The target is small ribosomal subunit protein bS6 from a Candidatus Saccharibacteria bacterium.

Target sequence: MNKYELAVLYHPDLEVDLDKGEMRVKKIIDDNKGKIVDTDIWGKKKLAYPINKLESAVYVFYTVELNPTVLAKIEATLNITDEVIRYLIVKIDEKEQAKIKELKETAEKKKAQQVTENTQAQEETEE

Starting nanobody, numbered sequentially along the chain: QVQLVESGGGSVQAGGSLRLSCVASGDTDSINVYGWFRQAPGKEREGVAALLPKLGGAYYADSVKGRFTVSLDNAKNTVYLQMNSLKPEDTALYYCAASSSLRAFRLGVEDYAYWGQGTQVTVSA

Computed backbone of the complex, before any changes:
């Protein structure tokens, strides 16, 4: 089982009935023995270009756990799901997540060090 | 690993235009979001625009919507930020950023693993 991100662009009319679309996607994931770990509903947003003459979509981002062998089947099913106008599935990069953590820790340490040095320099100057 | 190099910054009068470029190299096939960020002196780094190269989506901060356009040349692995109708408030160090995470599209600084060194944009009144 690997972790994936699934971005789904739902038909804009689903803004008032998003549960319908989300139930369809959940069933697709469940039928392939996957699990939705997290859901992040962004809501209705404009598209950069029209899709099927639609100028907006409802954006929902999922974190899912899936066996890699079922990805093609999940994509094939999403392609014929009327509620879904676009989607993208990407594998979560554990090495990149570790790099983000390192960068955050380094930036916080450097920021704390810079504050200390500025305070010492300011005190010396005012003398 | 991914390397990002920005260029195209400079000084311009209010109402003018600049185009920033960001050349990506290394494992660029792993990139699922490009972001442009900016940081004015004494302020927090803030998101400006994001691009989903594989979905074709673009997202803009309200302060730049309608004035800035993000685009991609896949053949050159180059992301552009076209900045029109520039204002003194747009003065900042502009950064290109990249992520394999789709959630980076919401312009959260914490979702980006790769950053350029920045290019200065100065807009005079």
């Amino acid at each position: 089982m690997n972790k994936y991100e699934l971005a789904v662009l739902y038909h804009p009319d689903l803004e008032v009935d998003l549960d319908k679309g989300e139930m369809r996607v959940k069933k697709i994931i469940d039928d392939n023995k996957g699990k939705i770990v997290d859901t992040d509903i962004w809501g209705k947003k404009k598209l950069a270009y029209p899709i099927n003459k639609l100028e907006s979509a409802v954006y929902v981002f999922y974190t899912v756990e899936l066996n890699p062998t079922v990805l093609a089947k999940i994509e094939a099913t999403l392609n014929i799901t009327d509620e879904v106008i676009r989607y993208l599935i990407v594998k979560i990069d554990e090495k990149e997540q570790a790099k983000i953590k390192e960068l955050k820790e380094t930036a916080e340490k450097k920021k704390a060090q810079q504050v200390t040095e500025n305070t010492q320099a300011q005190e010396e100057t005012e003398e | 690993q991914v390397q990002l190099v920005e260029s195209g910054g400079g000084s311009v009068q209010a109402g003018g235009s600049l185009r920033l470029s960001c050349v990506a190299s290394g494992d660029t096939d792993s990139i699922n979001v490009y972001g442009w960020f900016r940081q004015a002196p004494g302020k927090e780094r803030e998101g400006v625009a994001a691009l989903l190269p594989k979905l074709g989506g673009a997202y803009y901060a309200d302060s730049v919507k309608g004035r800035f356009t993000v685009s991609l040349d896949n053949a050159k692995n180059t992301v552009y930020l076209q900045m029109n109708s520039l204002k003194p408030e747009d003065t900042a160090l502009y950064y290109c950023a990249a992520s394999s995470s789709l959630r980076a599209f919401r312009l959260g600084v914490e979702d980006y693993a790769y950053w350029g060194q920045g290019t200065q944009v100065t807009v005079s009144a």

All structures and binding effects here come from computation rather than measurement.

## Candidate 1: N32W

Owing to N32W, the complex is predicted to strengthen. In the binder's CDR1, Asn32 rests against target Val90, whereas tryptophan covers both Val90 and Leu88. Its large ring probably suits this nonpolar strand surface better than a small amide does. CDR2 also gains backbone hydrogen bonds to target Tyr49 and Arg86. This candidate becomes the reference, the design on which further edits are made.

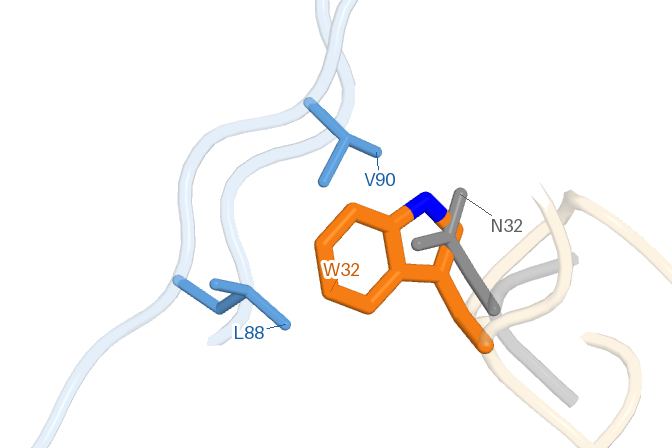
N32W beside target Leu88 and Val90, with the old side chain gray, the new one orange and target residues blue. In every panel, a dashed line is a polar contact in that particular model; the text follows the consensus of the predictions, so the two can differ.

## Candidate 2: R106K

The R106K variant's predicted binding parallels that of the reference. At this CDR3 position, lysine keeps arginine's salt bridge with target Asp40 and its packing against Trp42. Either long, positively charged side chain appears adequate. The reference retains arginine.

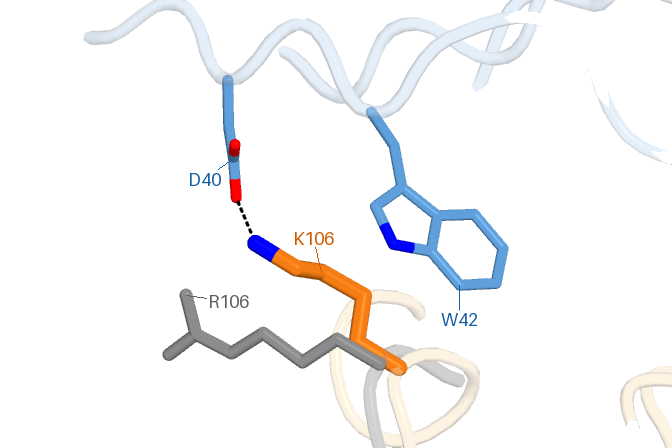
R106K with target Asp40 and Trp42.

## Candidate 3: L52R + G56R

Once L52R + G56R is made, the predicted interaction is severely undermined. In the reference's CDR2, Leu52 touches target Phe61, and the Gly56 backbone hydrogen-bonds to target Ala48 and Tyr49. The variant cannot be placed reliably, so its contacts are unknown. Two bulky, charged residues may overcrowd this largely nonpolar region, but neither can be blamed individually. Both are discarded.

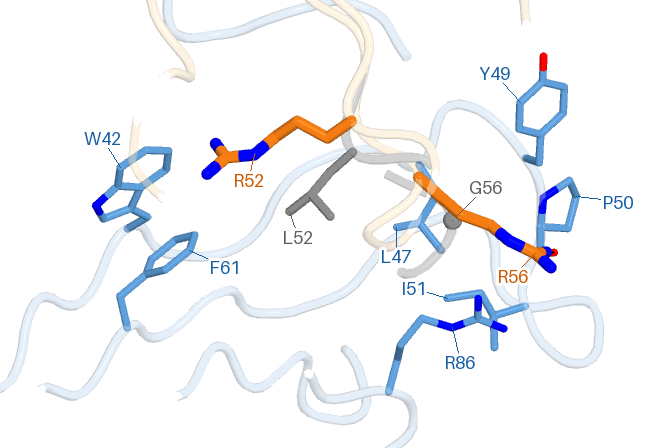
L52R + G56R amid target residues including Leu47, Tyr49, Phe61 and Arg86.

## Candidate 4: G56A

Swapping in G56A is expected to make the nanobody a stronger binder. Alanine preserves glycine's backbone pairing with target Ala48, while its other hydrogen bond moves from target Tyr49 to target Tyr59. It also nestles against target Leu47, Tyr49 and Ile51, suggesting that a methyl group fills a small hydrophobic space. G56A joins N32W in the reference.

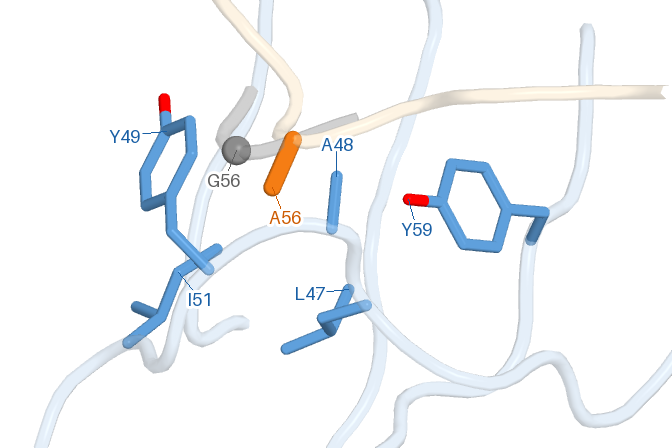
G56A with target Leu47, Ala48, Tyr49, Ile51 and Tyr59.

## Candidate 5: Y114G

With Y114G, the modelled complex stays about as stable as before. Tyr114 in CDR3 only grazes Glu96 and Lys99 on a target helix, and glycine makes no lasting contact. Neighboring binder Ala113 also loses touch with target Ile100. The ring seems to contribute little here, though the reference keeps it.

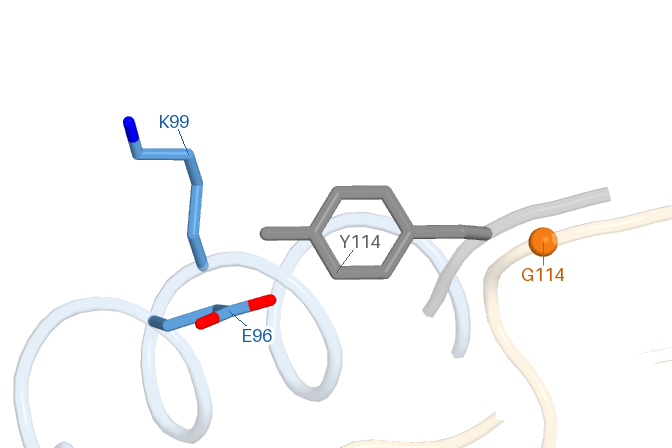
Y114G near target Glu96 and Lys99.

## Candidate 6: K54T + Y112F

The K54T + Y112F variant is predicted to match the reference. In CDR2, Thr54 retains lysine's backbone hydrogen bond to target Arg86, adds another to Tyr49 and meets Leu88. In CDR3, Tyr112 brushes target Ile100 and Leu103, whereas phenylalanine has no persistent partner. The binder also shifts, obscuring each edit's contribution. Neither is kept.

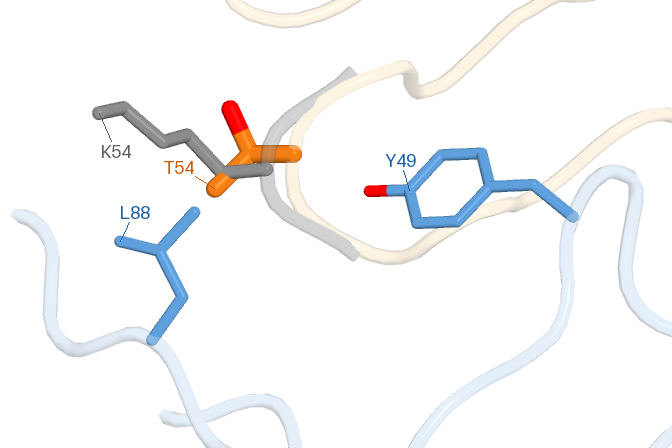
K54T with target Tyr49 and Leu88.

## Candidate 7: L55V

Once L55V is made, the computed interaction is greatly weakened. Leu55 in CDR2 lies against target Leu9, Arg86, Tyr87 and Leu88. Valine loses Tyr87 and the backbone hydrogen bond to target Tyr59, and its neighbors on both sides lose hydrogen bonds too. A shorter side chain that branches near the backbone probably seats the loop less well. Leucine stays.

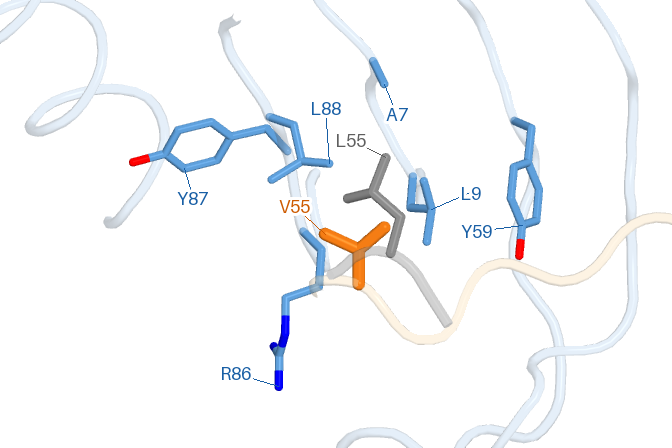
L55V among target Leu9, Tyr59, Arg86, Tyr87 and Leu88.

## Candidate 8: L102W + D111I

Swapping in L102W + D111I leaves a much weaker binder by prediction. In CDR3, Leu102 contacts target Glu5, Phe61, Leu88 and Val90, and its backbone hydrogen-bonds to Glu5. Tryptophan still bonds to Glu5 and reaches Ala7, but abandons Leu88 and Val90. Ile111 settles against target Ile100, which aspartate scarcely reaches. A poorly fitting ring is a plausible cause, although the paired edits prevent a firm assignment. Both are dropped.

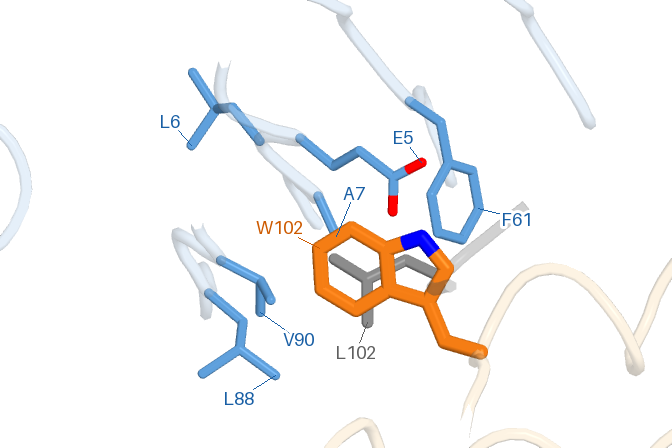
L102W with target Glu5, Ala7, Phe61, Leu88 and Val90.

## Candidate 9: G57D + A113V

Owing to G57D + A113V, the modelled complex strengthens. Gly57 in CDR2 hardly touches target Tyr59. Aspartate hydrogen-bonds to that tyrosine and to the target's Ala48 backbone, lies against Leu47 and forms a salt bridge with Lys45. In CDR3, Val113 offers more nonpolar surface to alanine's existing partners, target Glu96, Lys99 and Ile100.

Some contacts lapse, including that of binder Trp32 with target Leu88. The new polar network may outweigh these losses, but the gain cannot be credited to one edit. Both enter the reference.

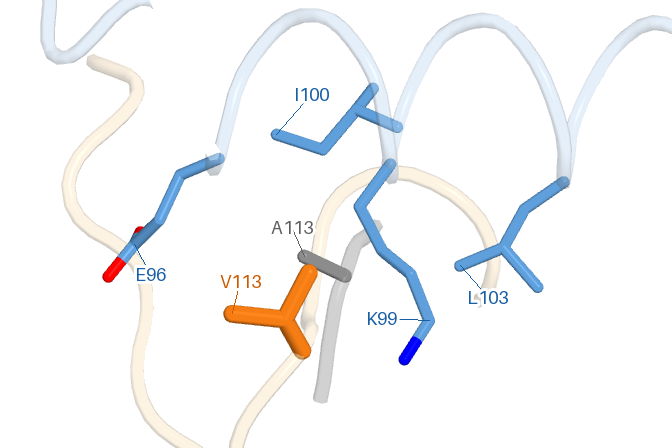
A113V beside target Glu96, Lys99, Ile100 and Leu103.

## Candidate 10: R106F

The R106F variant's predicted binding falls far below that of the reference. Phenylalanine keeps arginine's contacts with target Trp42 and Phe61 and adds target Tyr59, but cannot form the salt bridge with Asp40. The binder moves, and its Asp57 separates from target Lys45. Since lysine is tolerated at 106, positive charge appears to matter more than extra aromatic packing. Arginine remains.

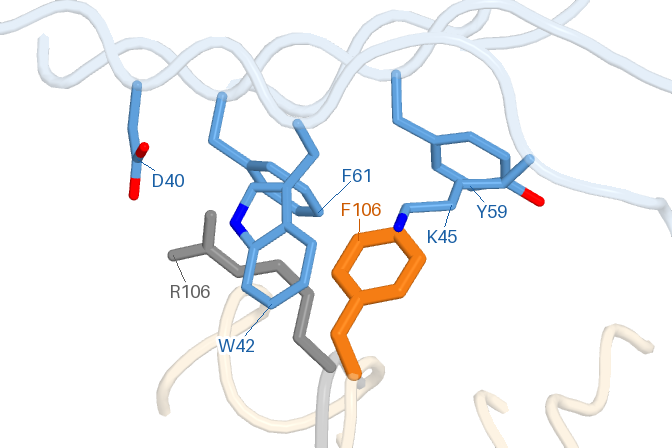
R106F with target Asp40, Trp42, Tyr59 and Phe61.

## Candidate 11: L102H

Once L102H is made, the modelled interaction is sharply undermined. Histidine leaves leucine's partners, target Leu88 and Val90, for Asp40 and Trp42, and the binder shifts. Its hydrogen bonds to target Glu5 and Asp40 apparently cannot repay the lost hydrophobic fit. The edit is set aside.

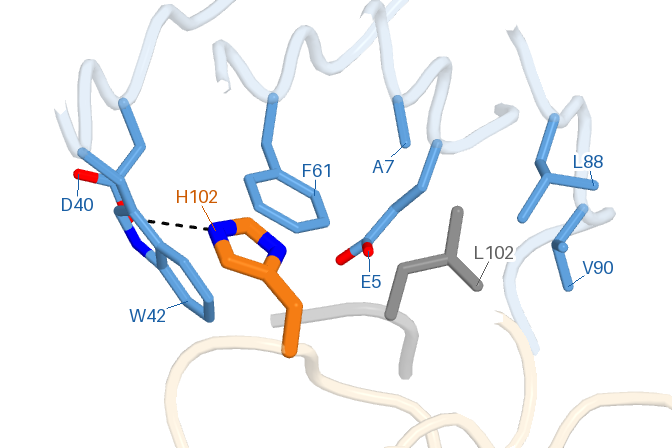
L102H among target Glu5, Asp40, Trp42, Phe61, Leu88 and Val90.

## Candidate 12: L55T

Swapping in L55T is expected to give a weaker binder. Leucine now packs against target Arg86 and Leu88, whereas threonine only skims Leu88. Binder Asp57 also switches its salt bridge from target Lys45 to Arg86. Threonine shares valine's short, branched shape, so both results suggest a need for leucine's reach. The reference is unchanged.

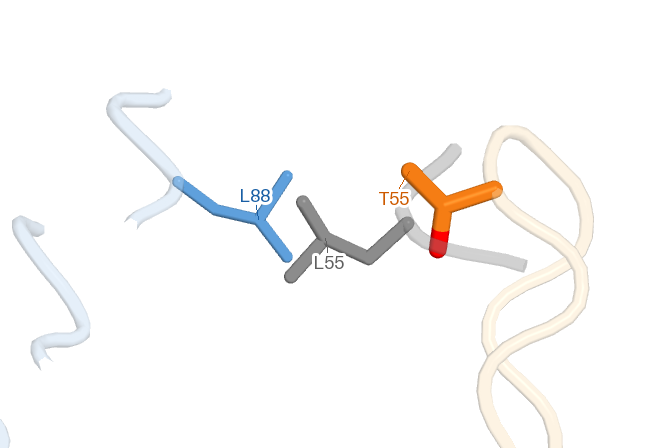
L55T near target Leu88, with the old binder laid onto the new pose.

## Candidate 13: E110Y

With E110Y, the complex is predicted to hold much as before. Glu110 in CDR3 rests on Lys104 and Ala107 of the target helix, and tyrosine exchanges Lys104 for Leu103. One modest contact seems to substitute for another, so glutamate is retained.

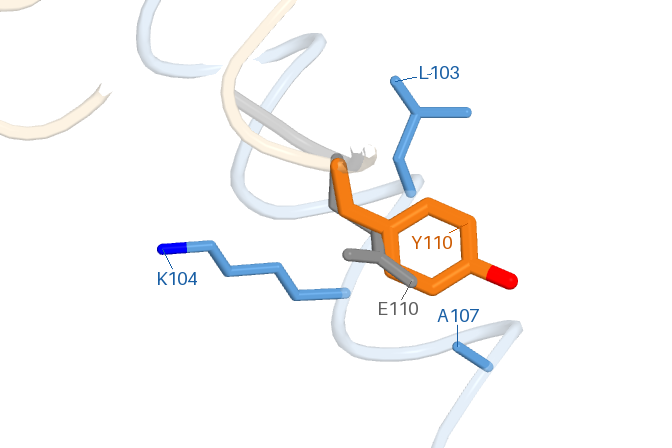
E110Y with target Leu103, Lys104 and Ala107.

## Candidate 14: D111E

The D111E variant's computed binding is on a par with the reference. Asp111 in CDR3 now forms a salt bridge with target Lys104. Glutamate preserves it and adds packing against that lysine, whose flexible side chain can probably accommodate either acid. The edit is not carried forward.

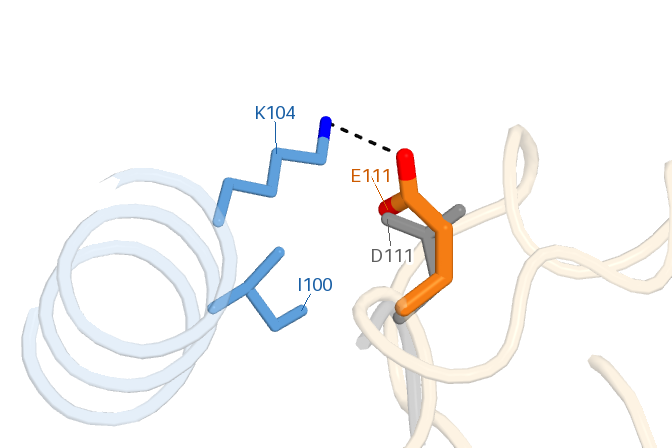
D111E beside target Ile100 and Lys104.

## Candidate 15: L102Y

Once L102Y is made, the predicted interaction is greatly impaired. Tyrosine hydrogen-bonds to target Asp40 and touches Trp42, but gives up leucine's backbone bond to Glu5 and its packing against Leu88 and Val90. Tryptophan and histidine lose those same two hydrophobic partners, suggesting that this site fits a branched aliphatic side chain better than a flat ring. Leucine is kept.

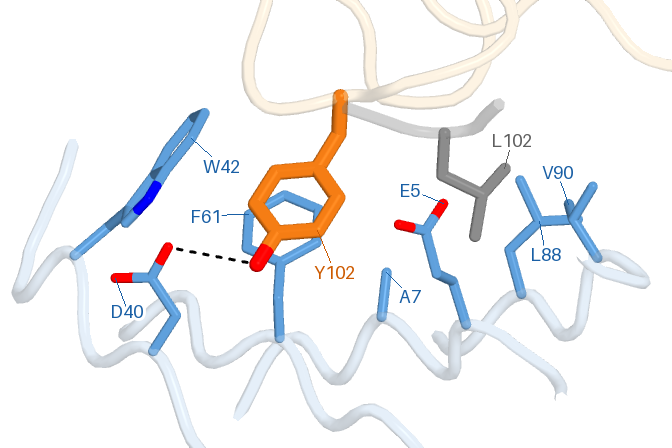
L102Y among target Glu5, Asp40, Trp42, Phe61, Leu88 and Val90.

## Candidate 16: Y59W

Swapping in Y59W should leave an equally good binder, according to the prediction. The binder's Tyr59, in CDR2, lies against target Trp42 and Lys45, and tryptophan does the same. Contacts gained and lost elsewhere appear to balance, and the larger ring finds no new partner. Tyrosine stays.

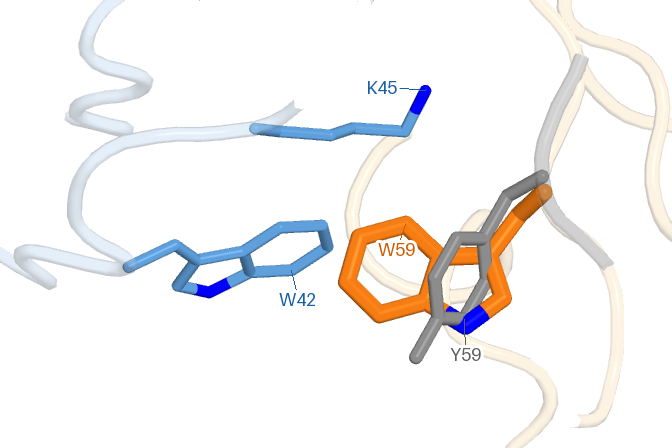
Y59W with target Trp42 and Lys45.

## What the target favors

The best design is candidate 9, carrying N32W + G56A + G57D + A113V. Its interface is confidently modelled, and its predicted binding is far better than that of the starting nanobody.

Final sequence: QVQLVESGGGSVQAGGSLRLSCVASGDTDSIWVYGWFRQAPGKEREGVAALLPKLADAYYADSVKGRFTVSLDNAKNTVYLQMNSLKPEDTALYYCAASSSLRAFRLGVEDYVYWGQGTQVTVSA

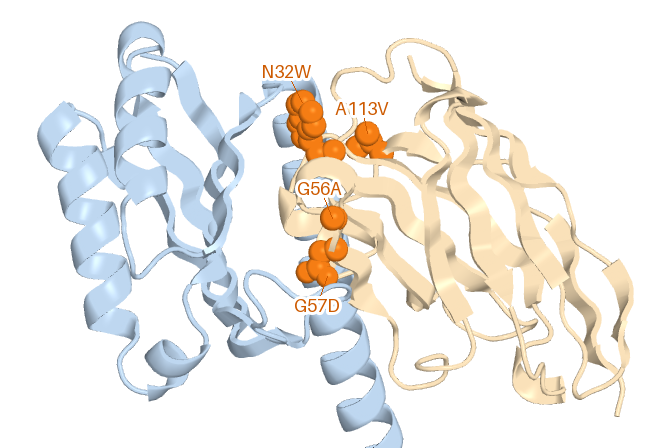
The whole final complex, with the target pale blue, the binder pale orange and side chains that differ from the start as orange spheres.

The predictions favor closely fitted hydrophobic side chains on the target's strands: leucine at binder position 102 against Phe61, Leu88 and Val90, leucine at 55 against Arg86 and Leu88, and tryptophan at 32 over Val90. Alanine is preferred to glycine at 56, while either tyrosine or tryptophan serves at 59.

Complementary charges surround this packing. Binder position 106 calls for arginine or lysine opposite target Asp40. Binder Arg103, never varied, pairs with target Glu5, Asp38 and Asp40. Aspartate at 57, facing target Lys45, and valine at 113, against the helix, are favored as a pair. Other positions along that helix, including binder 110, 111 and 114, tolerate the single edits tried without benefiting.

The predictions argue against rings at 102, short branched residues at 55, loss of the positive charge at 106, and arginines placed together at 52 and 56. New contacts seldom appear to help when they displace the leucine packing or break these salt bridges.